User: The target is TsaE, a tRNA threonylcarbamoyladenosine biosynthesis protein from Bacteroidota, and the binder is a nanobody.

Target: MELLYQQHEIQKAAQWLLQQAGHRKVLAFFAPMGAGKTTLSAALLQLLGSSDHAGSPTFSIINEYALPNGETLYHMDWYRLRDEEEAIAAGVEDALYSGHRCLVEWPEKAPGLLPPDTLSVRIEPVDEESRRLVVLAEQ

Starting design: DVQLQASGGGSVQAGGSLRLSCVASQNVSSFQITGWYRQVPGSQRERVALILGDRTFYAGSVEGRFTISRDNAKNSIYLQMNNLKPEDSAVYYCRAIRDTIYWGQGTQVTVSS

This is the structural model for those sequences.
């Protein structure tokens, strides 16, 4: 499953991703730096009804956002993690298996912690204005 | 439904050993993460040790003294606790993760000086 989108179409890309996710709570974004992971995360938060704006989590591996209906979303940026041991020390598996929604940037830093039903997505820059979303197959 | 039953707690002198056992109602190999936590009254539960796939992880305070292991044939997760110290006294809980987080009942460990 793929979607080509322009940067101004980010809201349509977020809607498409939620449709691909279905009941899955964890979305993991595999992308190079600057590919738009944080921008897409912000669009997803907005679409899910958060009044807070998602920025890059600069001093926290896990940021918590309130959603309508009293639900919680965890936005995680694993860029600065060295390995899975550091991720476990930060308690990321508690968030991942909480039943709450999770958006994970840089999931390759601790891939063994991802739940089996994670929606894994690759973001591929195509040119300056366009990106391709690729839903990665699970085994 | 998943049920976890922890046992093996008790009283021991400092420097002693105990082995905790946790028997699962389902195949332990089906759990992505298994581990042991402990809680002292008035504190939050803290991670002691866990298994992720083939890898093990320990809290710094117990590394070198405790060993977590899994026996798939007996459907069990163990915590071998050596060189016990009074600060190891706590209620110990096993935990397993598959579709969600499952907790066992606690077993008391008391280490006297």
């Amino acid at each position: 499953m793929e979607l080509l989108y322009q940067q101004h179409e980010i809201q349509k890309a977020a809607q498409w991703l939620l449709q691909q996710a279905g009941h899955r709570k964890v979305l993991a974004f595999f992308a190079p730096m600057g590919a738009g992971k944080t921008t897409l995360s912000a669009a997803l938060l907005q679409l899910l009804g958060s009044s807070d704006h998602a920025g890059s989590p600069t001093f926290s591996i896990i940021n918590e956002y309130a959603l309508p209906n009293g639900e919680t979303l965890y936005h995680m940026d694993w860029y600065r993690l060295r390995d899975e041991e550091e991720a476990i020390a930060a308690g990321v598996e508690d968030a991942l298996y909480s039943g709450h929604r999770c958006l994970v940037e840089w999931p390759e830093k601790a891939p063994g912690l991802l739940p089996p039903d994670t929606l894994s997505v690759r973001i591929e820059p195509v040119d300056e204005e366009s990106r391709r979303l690729v839903v990665l197959a699970e085994q | 439904d998943v049920q976890l039953q922890a046992s093996g707690g008790g009283s021991v002198q400092a420097g002693g050993s105990l082995r905790l056992s946790c028997v699962a109602s389902q195949n332990v190999s089906s759990f992505q993460i298994t581990g042991w936590y402990r809680q002292v009254p008035g504190s939050q539960r803290e991670r002691v040790a866990l298994i992720l796939g083939d890898r093990t992880f320990y809290a710094g305070s117990v590394e070198g003294r405790f060993t977590i292991s899994r026996d798939n044939a007996k459907n069990s997760i163990y915590l071998q606790m050596n060189n016990l110290k009074p600060e190891d006294s706590a209620v110990y809980y096993c935990r397993a993760i598959r579709d969600t987080i499952y907790w066992g009942q606690g077993t008391q460990v008391t280490v006297s000086s």

How do they sit together?

Advisor: Every structure and binding outcome here is computed, not measured. Numbering runs sequentially along each chain, without an antibody scheme.

The nanobody covers a largely helical, acidic patch. In CDR1, Gln32 hydrogen-bonds to the target's Tyr97 and the backbone of Gly112 and Leu114, while Ile33 rests against target Glu93. Framework Arg47 and CDR2's Leu50 and Phe57 surround target Ile88, with Phe57 also reaching Glu85. Leu52 meets target Leu113, and Arg55 forms a salt bridge with target Glu84. In CDR3, Arg95 pairs with target Glu93 and Asp94, and Ile97 and Ile101 lie against target Tyr97.

User: What does the mutation L52W do?

Advisor: Predicted affinity falls. Leu52 touches target Leu113, but the tryptophan variant has no reliable pose, so contacts cannot explain the loss.

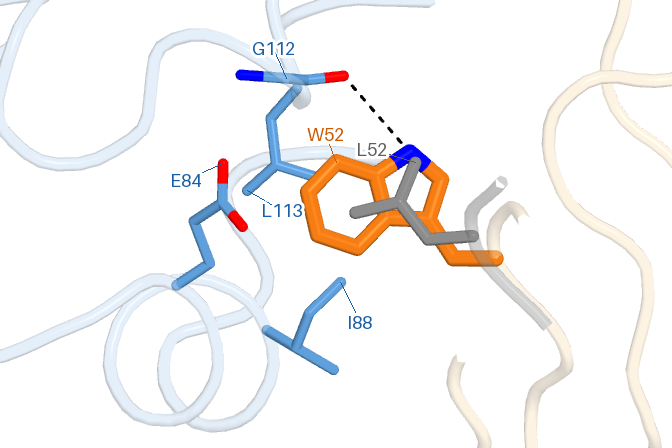
L52W near target Glu84, Ile88 and Leu113, with the old side chain gray, the new one orange and target residues blue. Throughout, dashed lines are the polar contacts of just the one model drawn; a bond that most other predictions lack is treated as absent in the text.

User: And L52I?

Advisor: Predicted binding is weaker, and the pose is uncertain. Isoleucine is as hydrophobic as leucine but branches nearer the backbone, which may alter its fit against target Leu113. The starting design remains the running best.

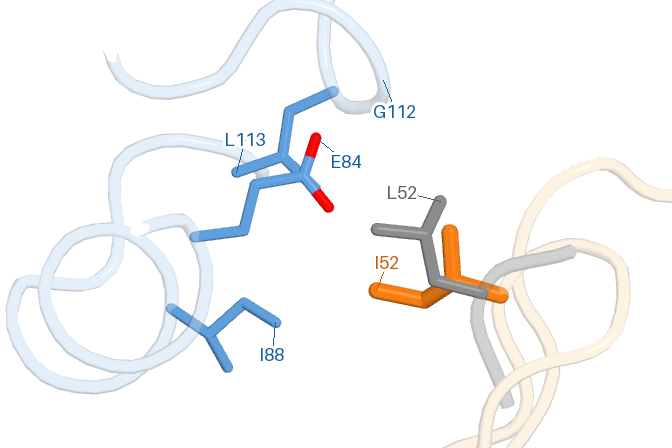
L52I beside target Glu84, Ile88, Gly112 and Leu113.

User: What about Q32R in CDR1?

Advisor: Predicted affinity rises. Arg32 keeps the glutamine's hydrogen bonds to target Tyr97 and the Gly112 and Leu114 backbone, and adds packing against Tyr97 and Pro116. Its longer side chain probably covers more surface while still donating hydrogen bonds. This becomes the running best.

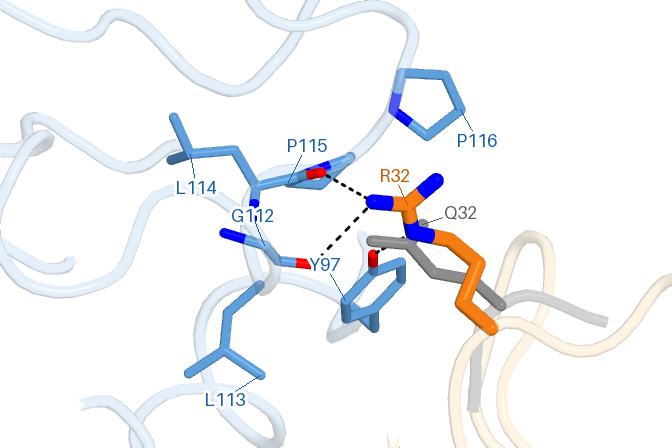
Q32R with target Tyr97 and the stretch from Gly112 to Pro116.

User: How do R32P, L50I and F57Y fare together?

Advisor: The modelled interaction gets much weaker, and no dependable pose emerges. Proline cannot donate Arg32's hydrogen bonds, while the other mutations alter side chains lying against target Ile88 and Glu85. Any of them could contribute.

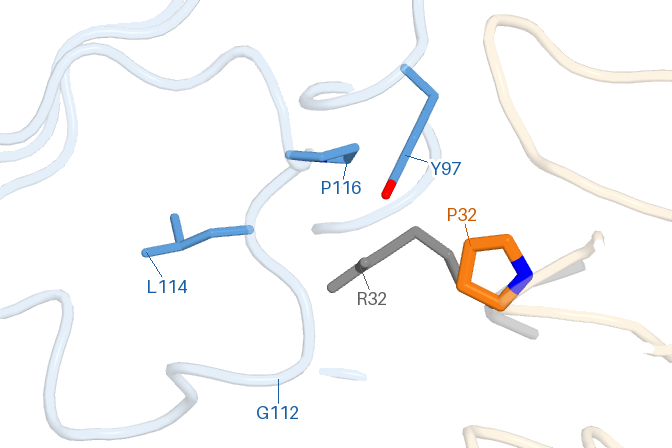
R32P near target Tyr97, Gly112, Leu114 and Pro116.

User: And L50R alone?

Advisor: The predicted effect is negative. Leu50 sits against target Ile88, and the variant cannot be placed reliably. A long, charged side chain may suit that hydrophobic spot poorly, despite the acidic surroundings.

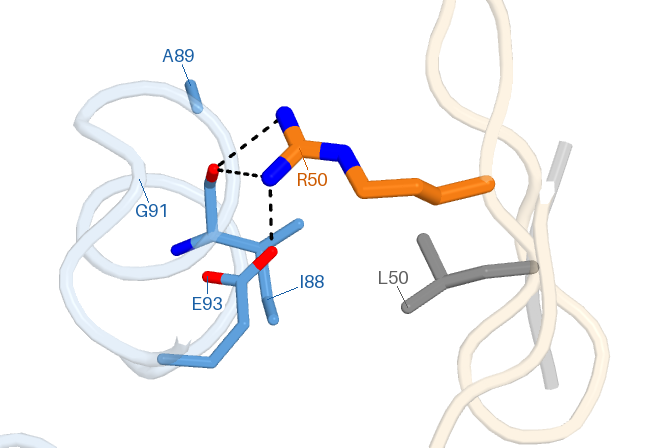
L50R beside target Ile88, Ala89, Gly91 and Glu93.

User: What does L52W do with Arg32 present?

Advisor: Predicted binding is stronger. Leu52 touches target Glu84 and Leu113 in this background. Trp52 retains both, extends to Glu85 and Ile88, and hydrogen-bonds to Glu84, as suits a broad ring carrying an NH group. Binder Arg47 trades its contact with target Ile88 for a salt bridge to Asp94, and binder Phe57 reaches target Ala89.

The same mutation lowers predicted affinity alongside Gln32, so Arg32 may steady a pose that tryptophan can exploit. The running best now carries both.

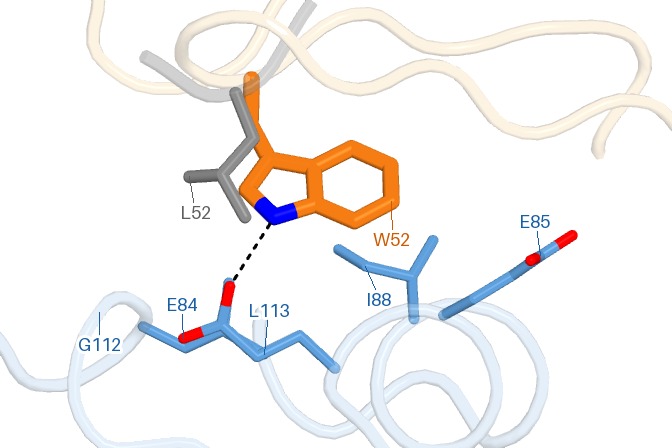
L52W among target Glu84, Glu85, Ile88, Gly112 and Leu113.

User: What happens with T34I?

Advisor: Predicted affinity falls. Neither side chain at this CDR1 position makes lasting contact with the target, so the contacts leave the result unexplained.

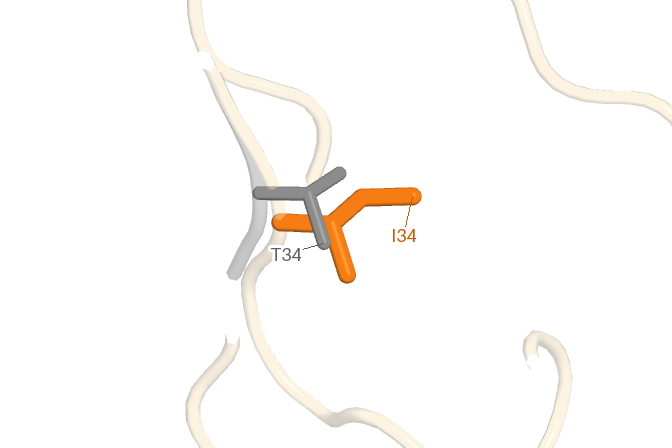
T34I, with no target residue close enough to draw.

User: How about L50S?

Advisor: The modelled interaction gets weaker. Serine only grazes target Ile88, where leucine packs against it. Binder Trp52 loses its hydrogen bond to target Glu84 and its contact with Glu85, and binder Arg47 loses its Asp94 salt bridge. New contacts, from Trp52 to target Gly112 and Ile101 to target Asp94, apparently do not compensate. Leu50 stays for now.

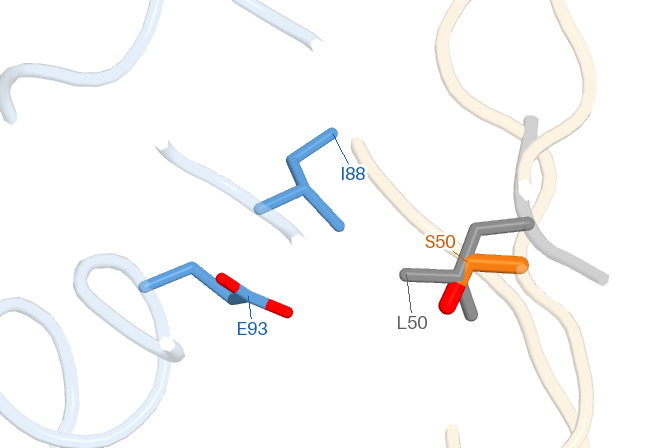
L50S beside target Ile88 and Glu93.

User: The next step combines I33V, F57N and I97T. What follows?

Advisor: Predicted affinity falls sharply, leaving no trustworthy pose. In the running best, Ile33 touches target Glu93, Phe57 covers target Ile88 and Ala89, and Ile97 meets target Glu93 and Tyr97. Each replacement is smaller or more polar, so lost packing is plausible, though their effects cannot be separated.

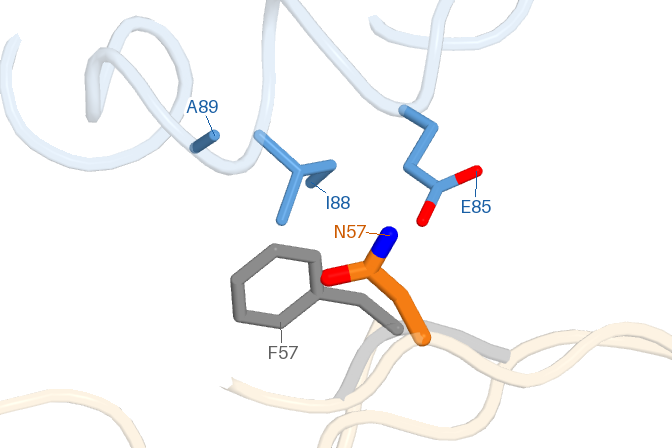
F57N laid onto the earlier design's pose, near target Glu85, Ile88 and Ala89.

User: And T56V in CDR2?

Advisor: Predicted binding is essentially unchanged. Threonine and valine are similar in shape and both just brush target Glu85, so the hydroxyl seems to matter little. Thr56 stays.

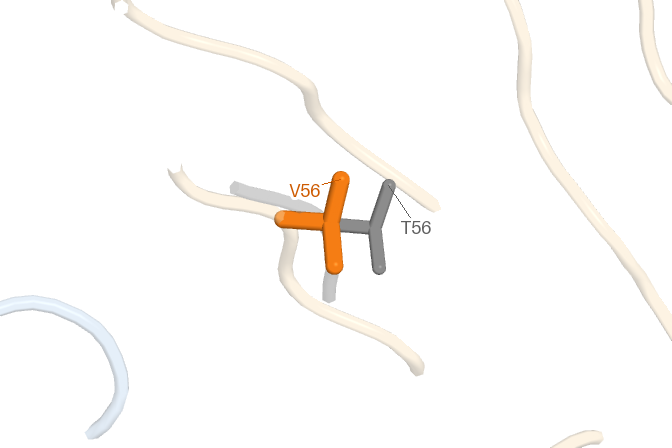
T56V, with no target residue near enough to show.

User: What does D99N do in CDR3?

Advisor: The predicted effect is neutral. Either side chain only skims target Tyr97. Binder Thr100 gains a hydrogen bond to that tyrosine's backbone, but neither this nor removing a negative charge brings a clear benefit. The running best is unchanged.

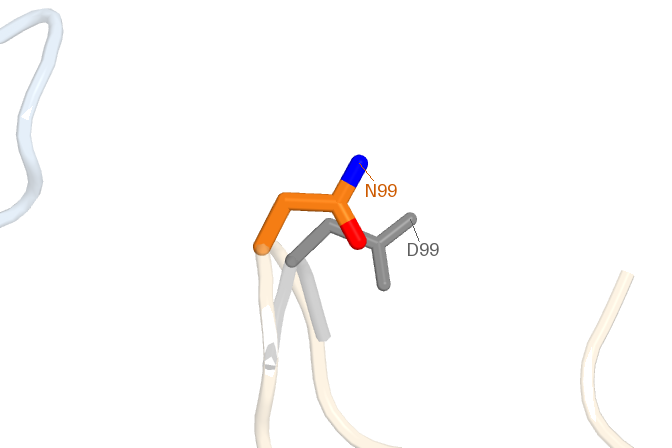
D99N, with no target residue within drawing range.

User: What about W52K, F57R and R95Y?

Advisor: Predicted binding is far weaker, with no settled pose. The binder gives up both aromatic rings around target Ile88, along with Arg95's salt bridges to target Glu93 and Asp94. Adding positive charge near the target's glutamates does not appear to replace those specific contacts.

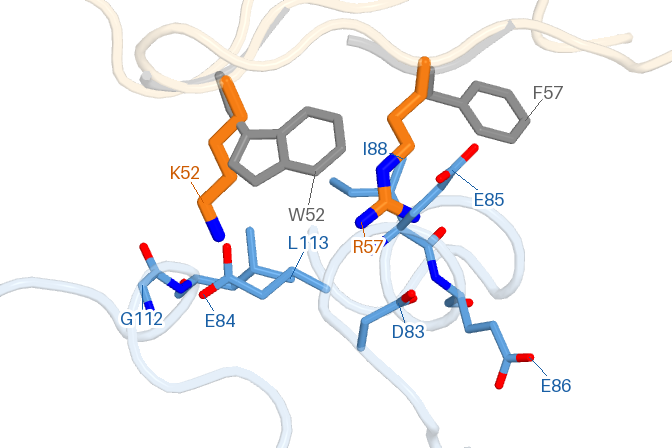
W52K and F57R laid onto the earlier design's pose, near target Glu84, Glu85, Ile88 and Leu113.

User: And L50S, Y58H and D99N together?

Advisor: Predicted affinity rises, making this the running best. Ser50 has only slight contact with target Ile88, but binder Ile33 and Arg47 now pack against that residue, perhaps making up for the missing leucine. Position 58 in CDR2 has no sustained target contact before or after, and Asn99 remains marginal to target Tyr97.

Alone, L50S is predicted to be unfavorable and D99N neutral, while Y58H has no separate test. The gain can therefore be credited only to the combination.

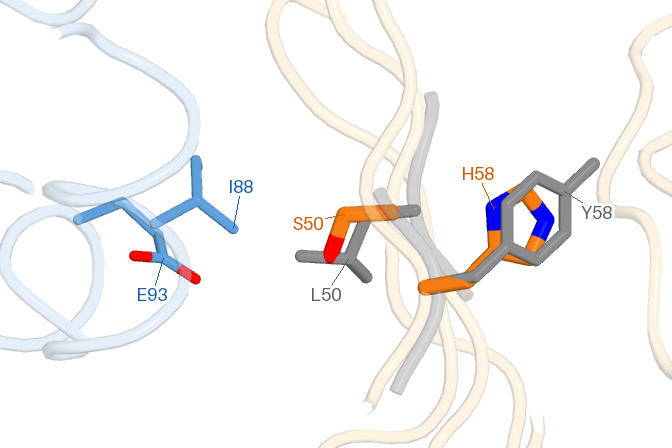
L50S and Y58H, with target Ile88 and Glu93.

User: What happens with R32Q, W52L and N99D?

Advisor: The predicted effect is strongly negative, and the binder's placement becomes unclear. These reversions remove Arg32, which packs against target Tyr97 and Pro116, and Trp52, which spans target Glu84 to Leu113. Earlier single mutations suggest those losses matter more than the peripheral Asn99, though this step cannot apportion them.

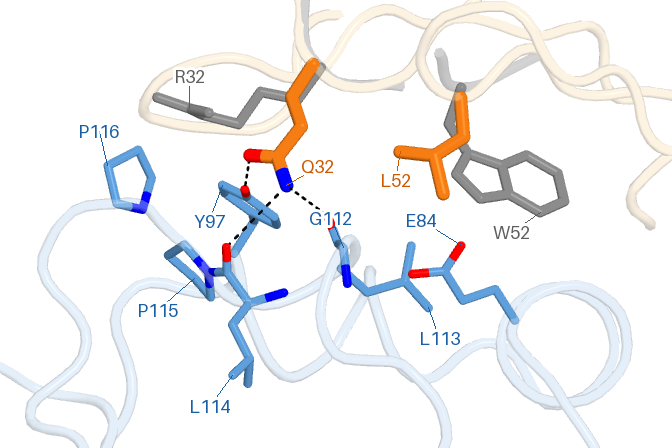
W52L and R32Q near target Glu84, Tyr97, Leu113 and Pro116.

User: How do T56L, R98N and I101H fare?

Advisor: The modelled interaction gets much weaker and has no convincing pose. Thr56 and Arg98 lie at the fringes of target Glu85 and Tyr97 respectively, whereas Ile101 packs against Tyr97. A more polar histidine could disrupt that contact, but changes in loop shape or charge are possible too.

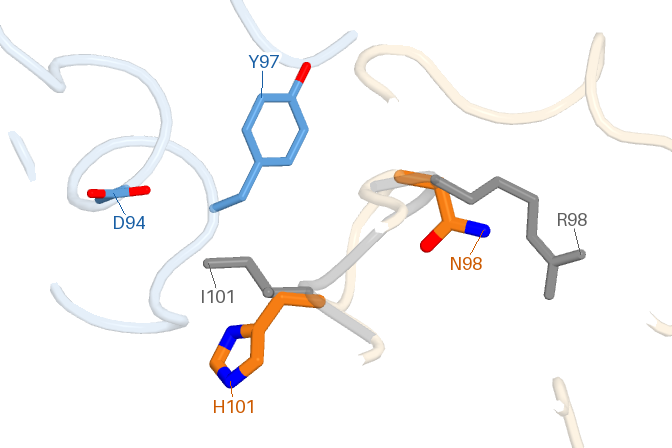
I101H and R98N laid onto the earlier design's pose, near target Asp94 and Tyr97.

User: What about I33Y, S50N and R55L?

Advisor: Predicted affinity drops steeply, and the pose is unresolved. Ile33 fits against target Ile88 and Glu93, where tyrosine might be too bulky. Ser50 hardly reaches Ile88, and Arg55 no longer holds a steady target contact in the running best. Crowding is plausible, but no mutation is isolated.

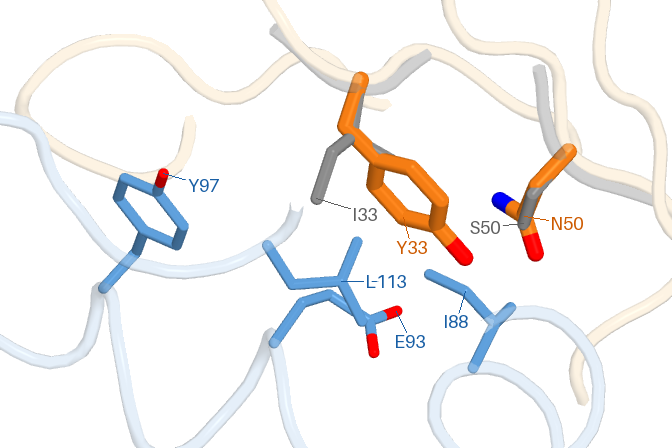
I33Y and S50N laid onto the earlier design's pose, among target Ile88, Glu93, Tyr97 and Leu113.

User: And S50R, F57I and R98W?

Advisor: Predicted binding is much weaker, without a reliable arrangement to inspect. The binder loses Phe57's ring over target Ile88 and Ala89, gains bulk at the edge of target Tyr97, and again places arginine at position 50. That arginine is also predicted to be unfavorable as L50R, but may not be solely responsible here.

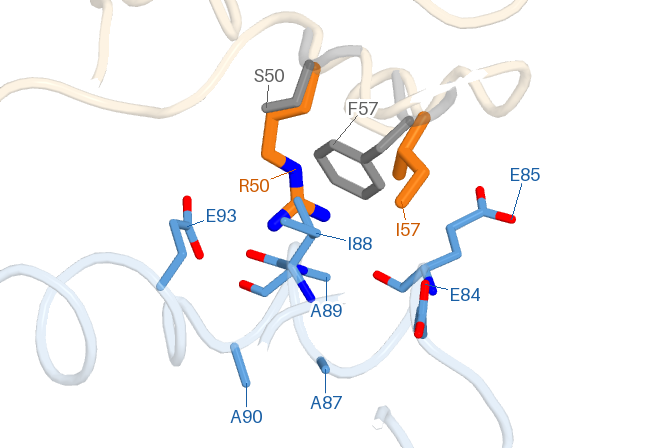
F57I and S50R laid onto the earlier design's pose, near target Glu85, Ile88, Ala89 and Glu93.

User: What do R32T, I97T and I101F do?

Advisor: Predicted affinity falls a long way, although the variant has a defined pose. Thr32 touches and hydrogen-bonds to target Tyr97 but loses arginine's contact with Pro116. Binder Thr97 still meets target Tyr97 and replaces packing on Glu93 with a hydrogen bond. Phe101 keeps the Tyr97 contact and adds target Glu93 and Asp94. The new contacts may not repay the surface lost with the shorter threonines, but they do not settle the cause.

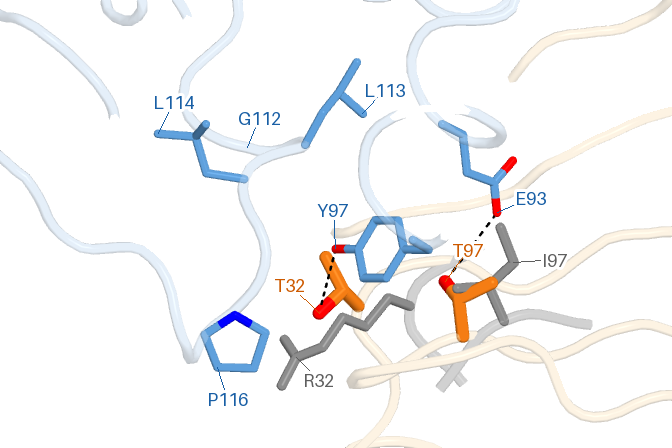
R32T and I97T near target Glu93, Tyr97, Leu113 and Pro116.

User: Which design is best overall?

Advisor: The one carrying Q32R, L50S, L52W, Y58H and D99N. Its predicted binding is far stronger than the starting design's, with moderate confidence in the modelled interface.

Final design: DVQLQASGGGSVQAGGSLRLSCVASQNVSSFRITGWYRQVPGSQRERVASIWGDRTFHAGSVEGRFTISRDNAKNSIYLQMNNLKPEDSAVYYCRAIRNTIYWGQGTQVTVSS

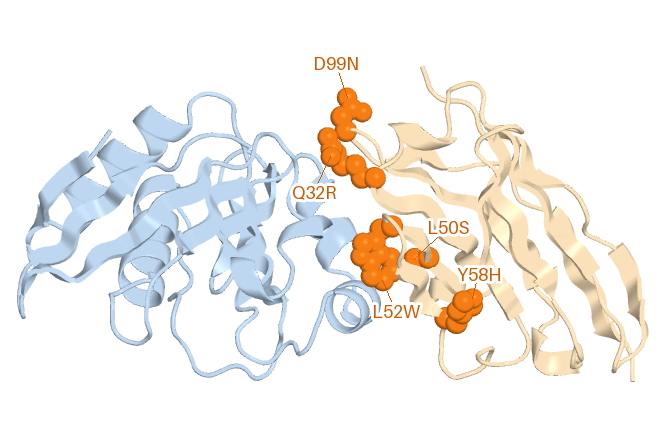
The final complex, with the target pale blue, the binder pale orange and side chains that differ from the start as orange spheres.

User: What does this target want from a binder?

Advisor: The predictions favor hydrophobic cover for target Ile88 and Tyr97, with well-placed polar partners for the acidic residues between and beside them. The clearest evidence supports a long arginine at binder position 32, reaching target Tyr97 and Pro116, and, once that is present, tryptophan at 52, spanning target Glu84, Glu85, Ile88 and Leu113.

Binder Ile33 and Phe57 also cover target Ile88, while Ile97 and Ile101 flank target Tyr97. Binder Arg47 and Arg95 form salt bridges with target Glu93 and Asp94, and framework Tyr37 hydrogen-bonds to Glu93. These look worth keeping, though none is tested alone.

The predictions disfavor arginine at 50, isoleucine at 34 and combinations that strip out the aromatic or aliphatic packing. Serine at 50 is favored only alongside His58 and Asn99, while conservative changes at 56 and 99 make little difference alone. Above all, they favor judging each mutation in the background that will carry it.